Lecture Notes: Reshaping a Nanobody Interface on a Small Helical Protein

The target is a TIGR04540 family protein from Clostridium, and the sequence shown may be one domain of it. The binder is a nanobody. It covers a surface built largely from helices, where the target offers aromatic Y22 and F29, nonpolar I68, and the acids E33, E64 and E67. Beside them lies the end of the chain shown, with A74 and E75.

Target sequence: MRAKYKNPKDLGISLKDLVDLYQDNLMEFDHLEEKVTKIVEASKEIFYKNGKIATKIADILEPERIEIINGILAEK

Starting nanobody: QVQLQESGGGLVQAGGSLRLSCAASGRNLNFHAMGWFRQAPGKEREFVTAIRLGSGSTNYADSVKGRFTISRDNAKNTAYLQMNSLKPEDTAVYYCAGTWSRRVRSAERYAYWGQGTQVTVSS

Co-folded model of the target and the binder:
């Protein structure tokens, strides 16, 4: 897993895989929260477009994973 | 899609007890926390209690501390609210909700909500 991503597709897939690990009970919430927070912060410029999750990333994540990520990032 | 369903509401005399249940159903949803909120007529929805599903740690509004107990059964995806020493002031619609936010007291952080169950405490 990279600390920073250049490619929206790679970022989206990495976030999807982290959320799926959590939902499959293979990762604890605190660990998911830490990794999502760090990855998004390091790659803000490709994660957000116009104050929203970039469309390509949102399409990869789909609504349910977006809800989880939004819940995590709301503190930030 | 996640669905939350409350049950166990009803009419009870002051000093009585009720046990509410909230069953979560739907594919692949592990909330960070489940919580109970309540809304009396003409009032804003208020936080009652929450439990973090992983750790089991609990959070209570001051108004219910010592009288209400939240618990969970992760195998059944169900949260429970035992309400003892009920007062007329506890009369409200009680809502179950689920969140992935650490801010378990903040209703705006809860992504999924049940339909509510009425609790009425007569004097």
């Amino acid at each position: 897993m990279r600390a920073k991503y250049k490619n929206p597709k790679d970022l989206g897939i990495s976030l999807k895989d982290l959320v799926d690990l959590y939902q499959d009970n293979l990762m604890e919430f605190d660990h998911l929260e830490e990794k999502v927070t760090k990855i998004v912060e390091a790659s803000k410029e490709i994660f957000y477009k116009n104050g929203k999750i970039a469309t390509k990333i949102a399409d990869i994540l789909e609504p349910e994973r977006i809800e989880i990520i939004n819940g995590i990032l709301a503190e930030k | 899609q996640v669905q939350l369903q409350e049950s166990g509401g009803g009419l009870v005399q002051a000093g009585g007890s009720l046990r509410l249940s909230c069953a979560a159903s739907g594919r692949n949803l592990n909330f960070h926390a489940m919580g109970w909120f309540r809304q009396a007529p003409g009032k804003e929805r208020e936080f009652v209690t929450a439990i973090r599903l992983g750790s089991g740690s609990t959070n209570y509004a001051d108004s219910v501390k010592g009288r209400f107990t939240i618990s969970r059964d992760n195998a059944k995806n169900t949260a429970y609210l035992q309400m003892n020493s009920l007062k007329p002031e506890d009369t409200a619609v009680y809502y179950c909700a689920g969140t992935w936010s650490r801010r378990v007291r903040s209703a705006e952080r809860y992504a999924y909500w049940g339909q509510g169950t009425q609790v009425t405490v007569s004097s």

Structures and binding effects alike are computed here; nothing was measured. Numbering runs sequentially along each chain, not by an antibody scheme.

In the starting model, CDR1 of the binder used N30 to hydrogen-bond with target Y22, Q23 and N25, and H32 to cover target F29. In CDR3, W100 rested on target F29, E67 and I68. R102 and R103 paired their charges with target E33 and E75, and R109 lay against target A74. Each step below tested mutations on the best design so far.

1. The first step was W100T/R109L, both in CDR3. W100 covered target F29, E67 and I68, while R109 touched target A74. Predicted affinity for the target after W100T/R109L: reduced. The variant was not kept, and its model gave no reliable placement from which to read new contacts. Threonine is much smaller than tryptophan, so lost nonpolar cover may have contributed.

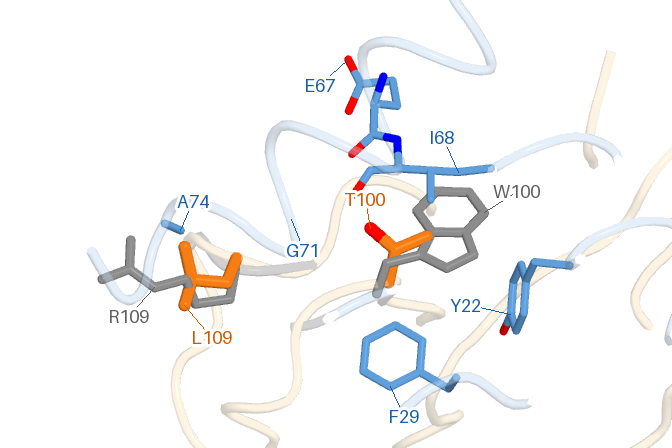
W100T/R109L laid onto the earlier design's pose, old side chains gray, new ones orange, with target Y22, F29, E67, I68, G71 and A74 in blue. Each close-up shows one of several predicted models, with close polar atoms joined by dashes; some don't hold up in repeat predictions, and the text doesn't count them.

2. W100F/R103F changed two CDR3 residues, W100 as described above and R103, which formed a salt bridge with target E75. The predicted affinity of the variant, set against the best design so far, came out far ahead, and both mutations were carried forward. F100 kept to target E67 and I68, F103 lay over target E75 and K76, and binder S101 now met target G71. Phenylalanine's nonpolar ring probably suited this patch, though the pair was not separated.

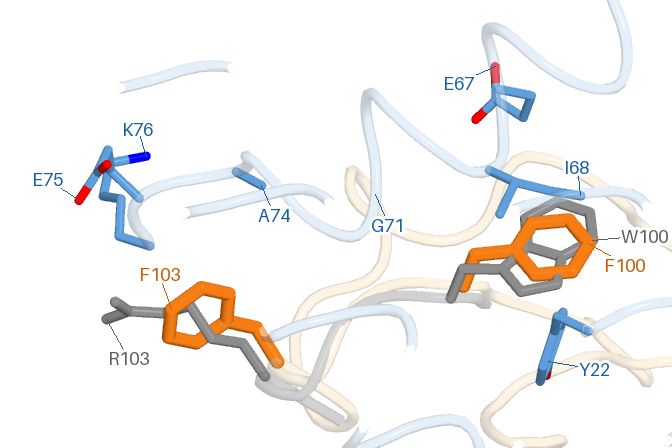
W100F/R103F, with target Y22, E67, I68, G71, A74, E75 and K76.

3. H32L/R109A paired a CDR1 mutation with one in CDR3. H32 covered target F29. R109 touched target A74 and hydrogen-bonded to the backbone of K76. H32L/R109A was predicted to be a setback, and the best design so far stayed in place. L32 still covered F29, but A109 had no lasting contact. Alanine has neither the reach nor the polar group of arginine, a likely part of the loss, even though binder R52 gained a salt bridge with target D30.

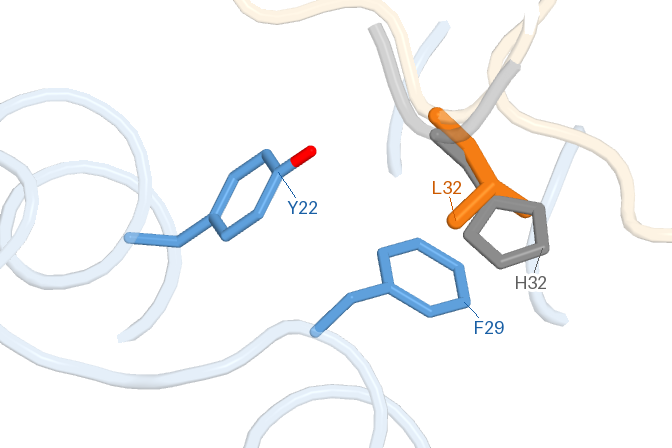
H32L, with target Y22 and F29.

4. F31L/F103L exchanged two phenylalanines for leucine. F31, in CDR1, only grazed target Y22; F103, in CDR3, lay over target E75 and K76. Predicted affinity after F31L/F103L: strongly reduced, so neither was retained. The model offered no dependable pose. Leucine is nonpolar but lacks an aromatic ring, which may matter at one or both positions.

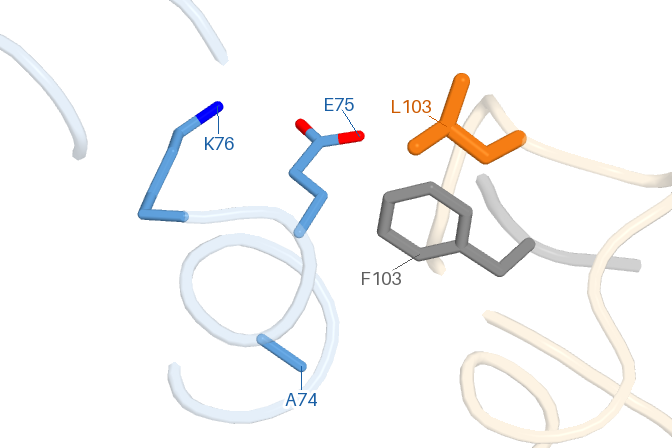
F103L, with target A74, E75 and K76.

5. R27I/N28F altered two neighbors in CDR1. R27 had no lasting contact with the target, whereas N28 hydrogen-bonded to target Q23 and lay against E64. The predicted affinity of the R27I/N28F variant came out far behind the best design so far, which remained unchanged. I27 made no lasting contact, and F28 had only a marginal one with Q23. Phenylalanine's side chain cannot hydrogen-bond as asparagine's can, a plausible source of the loss.

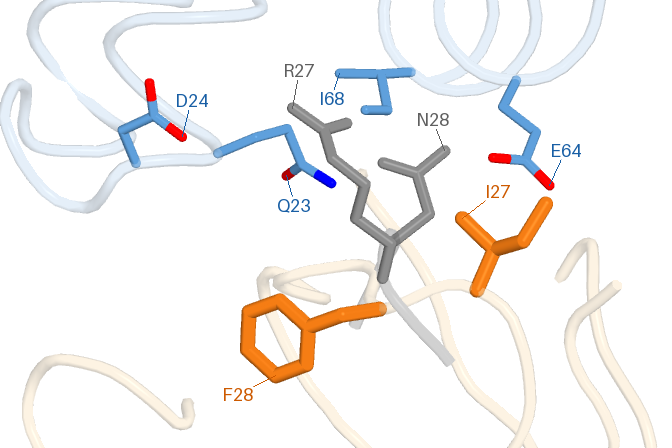
R27I/N28F, with target Q23, D24, E64 and I68.

6. L29S/S55D touched CDR1 and CDR2. L29 came only marginally near target Q23, and S55 had no lasting contact. L29S/S55D was predicted to be an improvement, and both mutations were carried forward. Neither new residue held the target directly. Nearby, N28 gained a hydrogen bond to the backbone of target E64 and contact with I68, while binder R27 came close to the like-charged R65. The contacts do not show which mutation helped, or how.

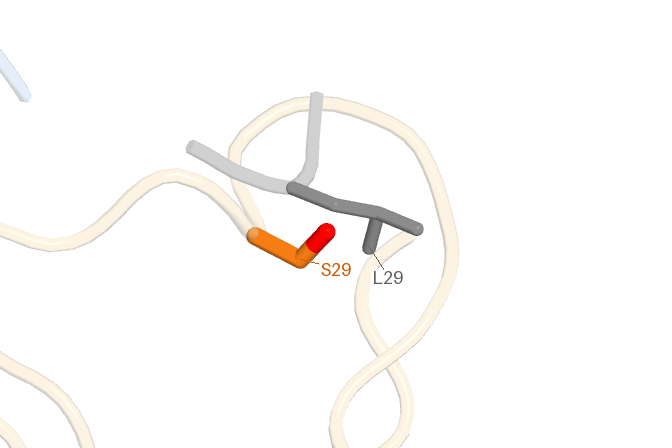
L29S; no target residue is close enough to be drawn.

7. H32Q/Y112N joined CDR1 and CDR3 mutations. H32 covered target F29, and Y112 lay against target E67. Predicted affinity after H32Q/Y112N: reduced, so the best design so far was kept. Q32 still covered F29, and N112 hydrogen-bonded to E67 without the broader contact. N28 also gained a hydrogen bond to E67, but N30 lost its bond to target N25. Asparagine's smaller side chain may have covered E67 less well.

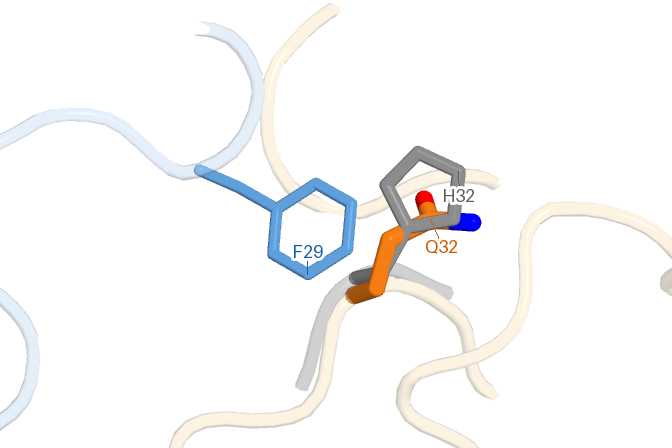
H32Q, with target F29.

8. H32Q/Y112H repeated the first mutation and put histidine at 112, again replacing residues that met target F29 and E67. The predicted affinity of this variant came out ahead, and both mutations were carried forward. Q32 stayed on F29. H112 both hydrogen-bonded to E67 and lay against it, and N28 again bonded to E67. R109 shifted its hydrogen bond from the backbone of target K76 to that of E75. Since only residue 112 differed from the previous step, histidine was favored there over asparagine, probably because it joined a polar group to a larger surface. The effect of H32Q alone remained unresolved.

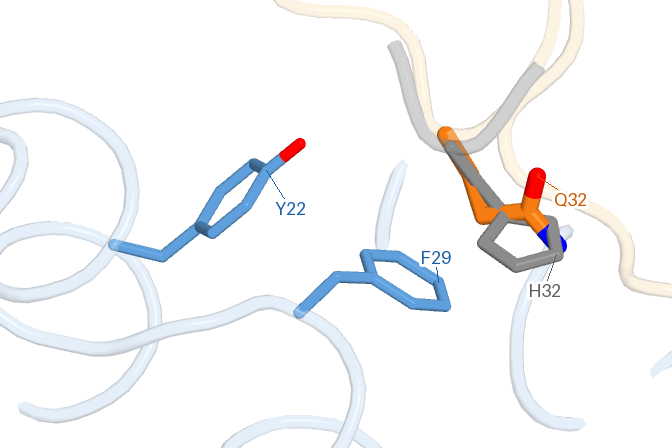
H32Q, with target Y22 and F29.

9. N30S/H112Y changed CDR1 and CDR3. N30 lay against target Y22 and bonded to it through the binder's backbone; H112 held E67. N30S/H112Y was predicted to be a severe setback and was dropped. No trustworthy pose emerged. Serine is smaller than asparagine and may have covered Y22 poorly, but the two mutations cannot be told apart.

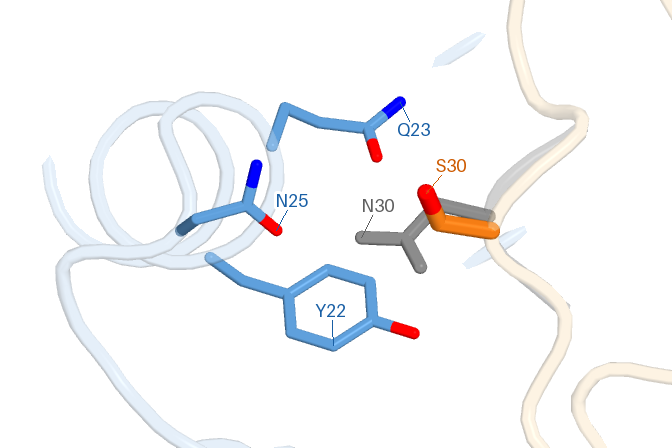
N30S laid onto the earlier design's pose, with target Y22, Q23 and N25.

10. Q32N/R109M tested a shorter amide in CDR1 and an uncharged chain in CDR3. Q32 covered target F29, while R109 touched A74 and hydrogen-bonded to the backbone of E75. Predicted affinity after Q32N/R109M: strongly reduced, leaving the best design so far as it was. The pose was too uncertain to interpret. Methionine cannot replace arginine's charge or its hydrogen bond, one likely cost.

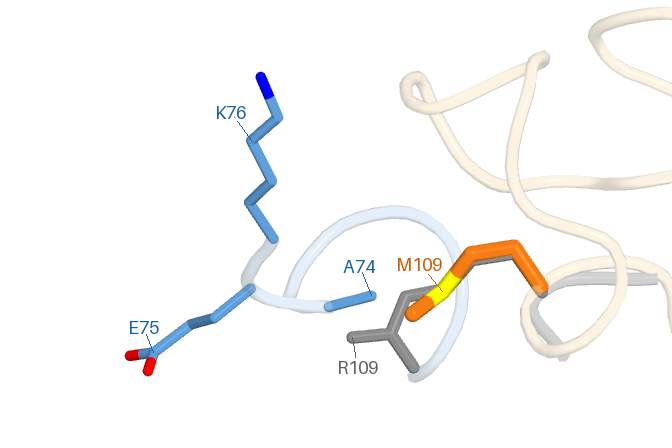
R109M laid onto the earlier design's pose, with target A74, E75 and K76.

11. N28R/R109Q replaced a hub of CDR1 and the same CDR3 arginine. N28 hydrogen-bonded to target Q23, E67 and the backbone of E64, and also touched I68. R109 held A74 and E75. The predicted affinity of the variant came out far behind, so it was set aside. R28 rested on Q23 and E64 but sat near target R65, and Q109 kept only marginal contact. Repulsion between like charges at R28 and R65 may have added to the lost bonds.

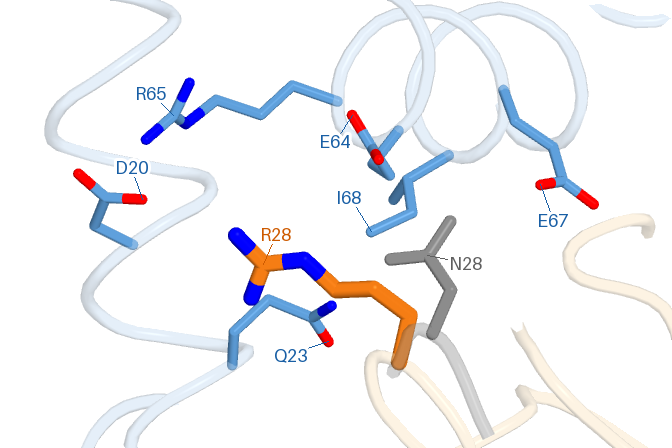
N28R, with target D20, Q23, E64, R65, E67 and I68.

12. N28H/S101D altered the same CDR1 hub and S101 of CDR3, which met target G71. N28H/S101D was predicted to be a severe setback, and neither mutation was kept. H28 lay against target E64 and R65 without N28's hydrogen bonds, and D101 scarcely met G71 and A74. Binder R27 lost its salt bridge with E64, and F103 lost contact with E75. New backbone bonds from N30 to Q23 and from F31 to Y22 did not compensate. The bulkier histidine probably could not reproduce asparagine's bonding.

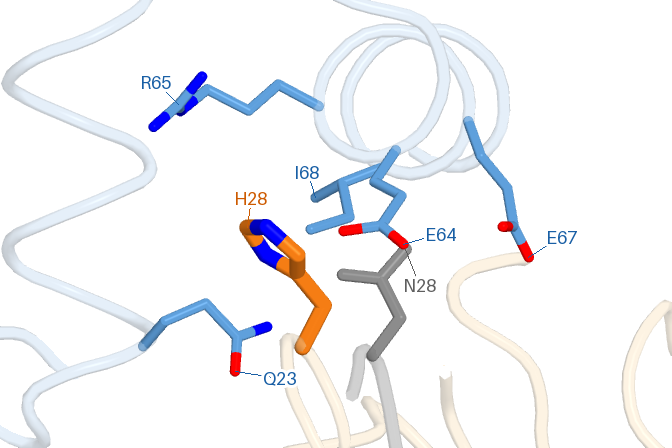
N28H, with target Q23, E64, R65, E67 and I68.

13. N28T/L53V put threonine at the hub, which bonded to target Q23, E64 and E67, and trimmed L53 of CDR2, which had no lasting contact. Predicted affinity after N28T/L53V: strongly reduced; the best design so far stood. There was no dependable pose to examine. Threonine lacks asparagine's amide group, so loss of hydrogen bonds is a reasonable suspicion.

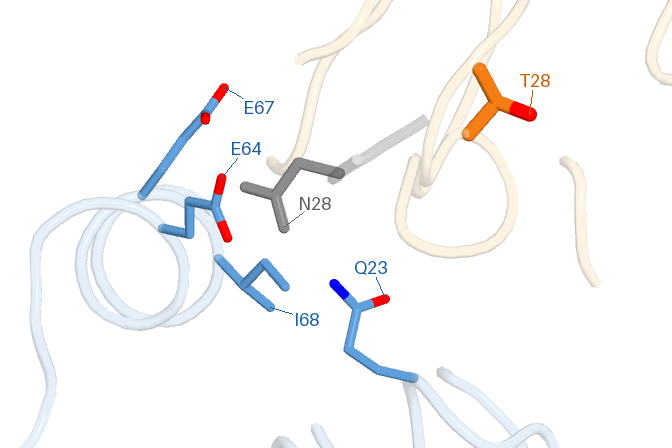
N28T laid onto the earlier design's pose, with target Q23, E64, E67 and I68.

14. N30Y/R109E enlarged a CDR1 residue that covered target Y22 and reversed the charge of the CDR3 arginine at A74 and E75. The predicted affinity of the variant came out far behind, and it was not adopted. Y30 kept the backbone bond to Y22 but not the side-chain cover, E109 hardly met A74, and N28 lost its bond to E67. A negative charge at 109 was probably unwelcome near the acidic E75.

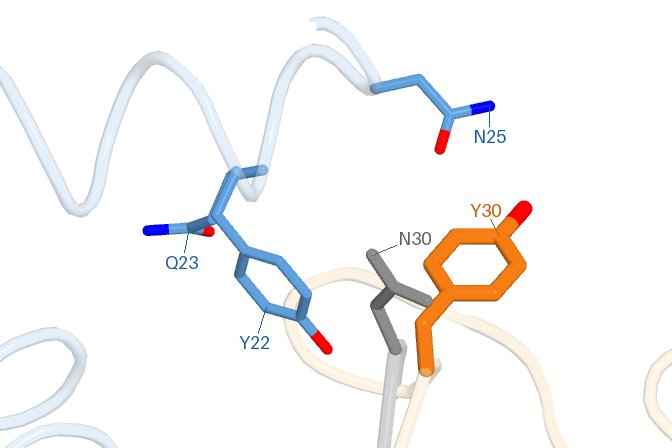
N30Y, with target Y22, Q23 and N25.

15. F103I/R109V changed two CDR3 residues at the end of the target chain. F103 covered target A74, E75 and K76; R109 touched A74 and bonded to the backbone of E75. F103I/R109V was predicted to be a severe setback and was discarded. I103 kept only E75, and V109 only a faint touch of A74. Isoleucine has no aromatic ring, and valine's side chain cannot hydrogen-bond, so either could have contributed.

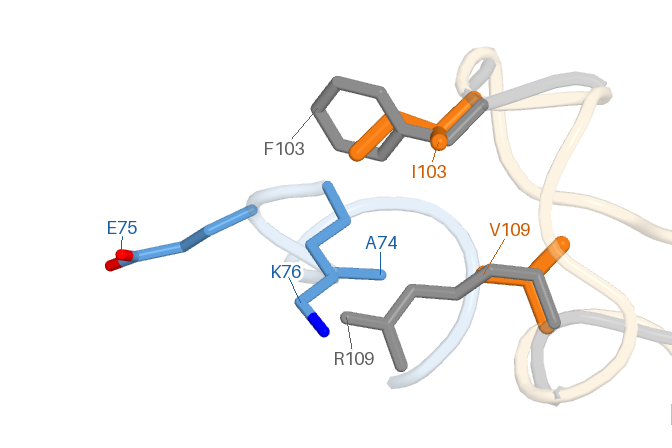
F103I/R109V, with target A74, E75 and K76.

16. S101D/F103Y placed an acid where S101 met target G71, and tyrosine where F103 covered A74, E75 and K76. Predicted affinity after S101D/F103Y: strongly reduced, with nothing carried forward. D101 had only marginal contact with G71 and A74, Y103 had none that lasted, and R109 lost its contact with A74. The added polarity may have disfavored the nonpolar contacts here, though the mutations were not separated.

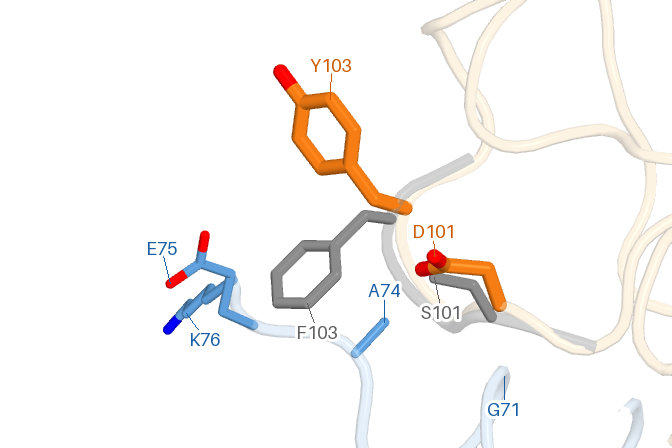
S101D/F103Y, with target G71, A74, E75 and K76.

17. R27T/F103D removed the CDR1 arginine that formed a salt bridge with target E64, and put an acid in place of F103 over A74, E75 and K76. The predicted affinity of the variant came out far behind the best design so far, which was retained. T27 still touched E64 but without the charge pairing, D103 held nothing lastingly, and S101 lost G71. Binder R102 gained contact with target E33. Aspartate near the like-charged E75 was a likely problem.

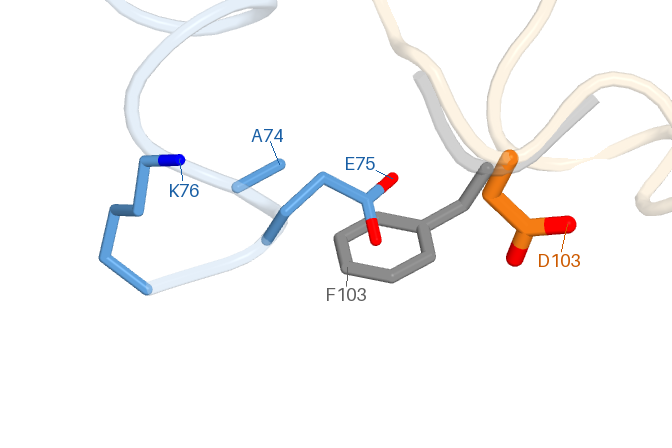
F103D, with target A74, E75 and K76.

18. N30Y/Q32I altered two CDR1 residues, N30 on target Y22 and Q32 on target F29. N30Y/Q32I was predicted to be a severe setback, and the best design so far stayed as it was. The model gave no reliable view of the new contacts. Tyrosine's extra bulk at 30 may have fitted poorly, but the share of each mutation is unknown.

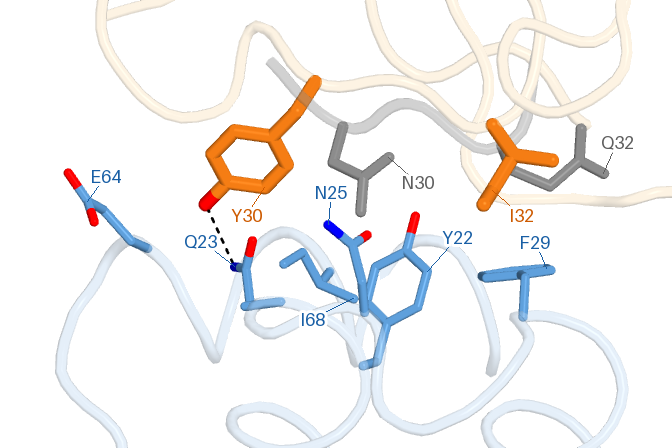
N30Y/Q32I, with target Y22, Q23, N25, F29, E64 and I68.

The best design overall was the one from step 8. It carried W100F, R103F, L29S, S55D, H32Q and Y112H, and its predicted affinity was far above that of the start.

Final nanobody: QVQLQESGGGLVQAGGSLRLSCAASGRNSNFQAMGWFRQAPGKEREFVTAIRLGDGSTNYADSVKGRFTISRDNAKNTAYLQMNSLKPEDTAVYYCAGTFSRFVRSAERYAHWGQGTQVTVSS

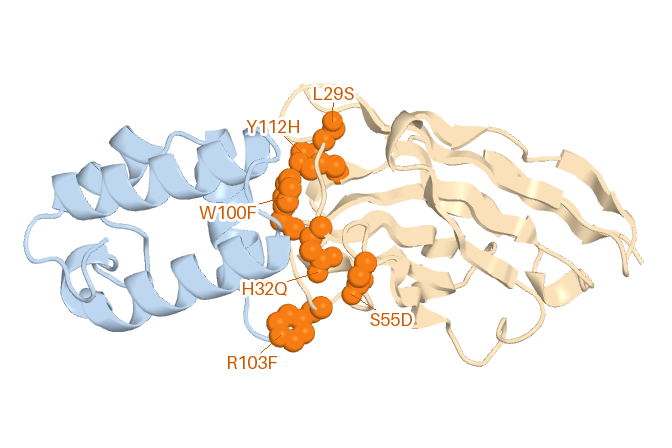
The whole final complex, target pale blue and binder pale orange, with the side chains that differ from the start as orange spheres.

What does this target want from a binder? The predictions favor a small amide at binder position 28, where asparagine bonded to target Q23, E64 and E67; phenylalanine, arginine, histidine and threonine all came in losing pairs. They favor asparagine at 30 beside Y22, over serine or tyrosine. Glutamine at 32 suited F29 in the best design, but its own contribution is unproven.

In CDR3, phenylalanine at 100 and 103 supplied nonpolar aromatic cover, over E67 and I68 and over A74 to K76 respectively. At 103, leucine, isoleucine, tyrosine and aspartate all appeared in losing pairs. Arginine at 109 is best left alone, since every replacement tried there accompanied a loss. Histidine at 112 was favored over asparagine for meeting E67, the one comparison here that isolates a single position.

Positive charge is expected to suit the target's acids: binder R27 faced E64, R52 faced D30, and R102 faced E33, although R52 and R102 were never varied. The predictions advise against acids at 101, 103 and 109, near E75, and against added positive charge at 28, near R65. Most mutations were tested in pairs, so these remain working rules, to be checked one position at a time.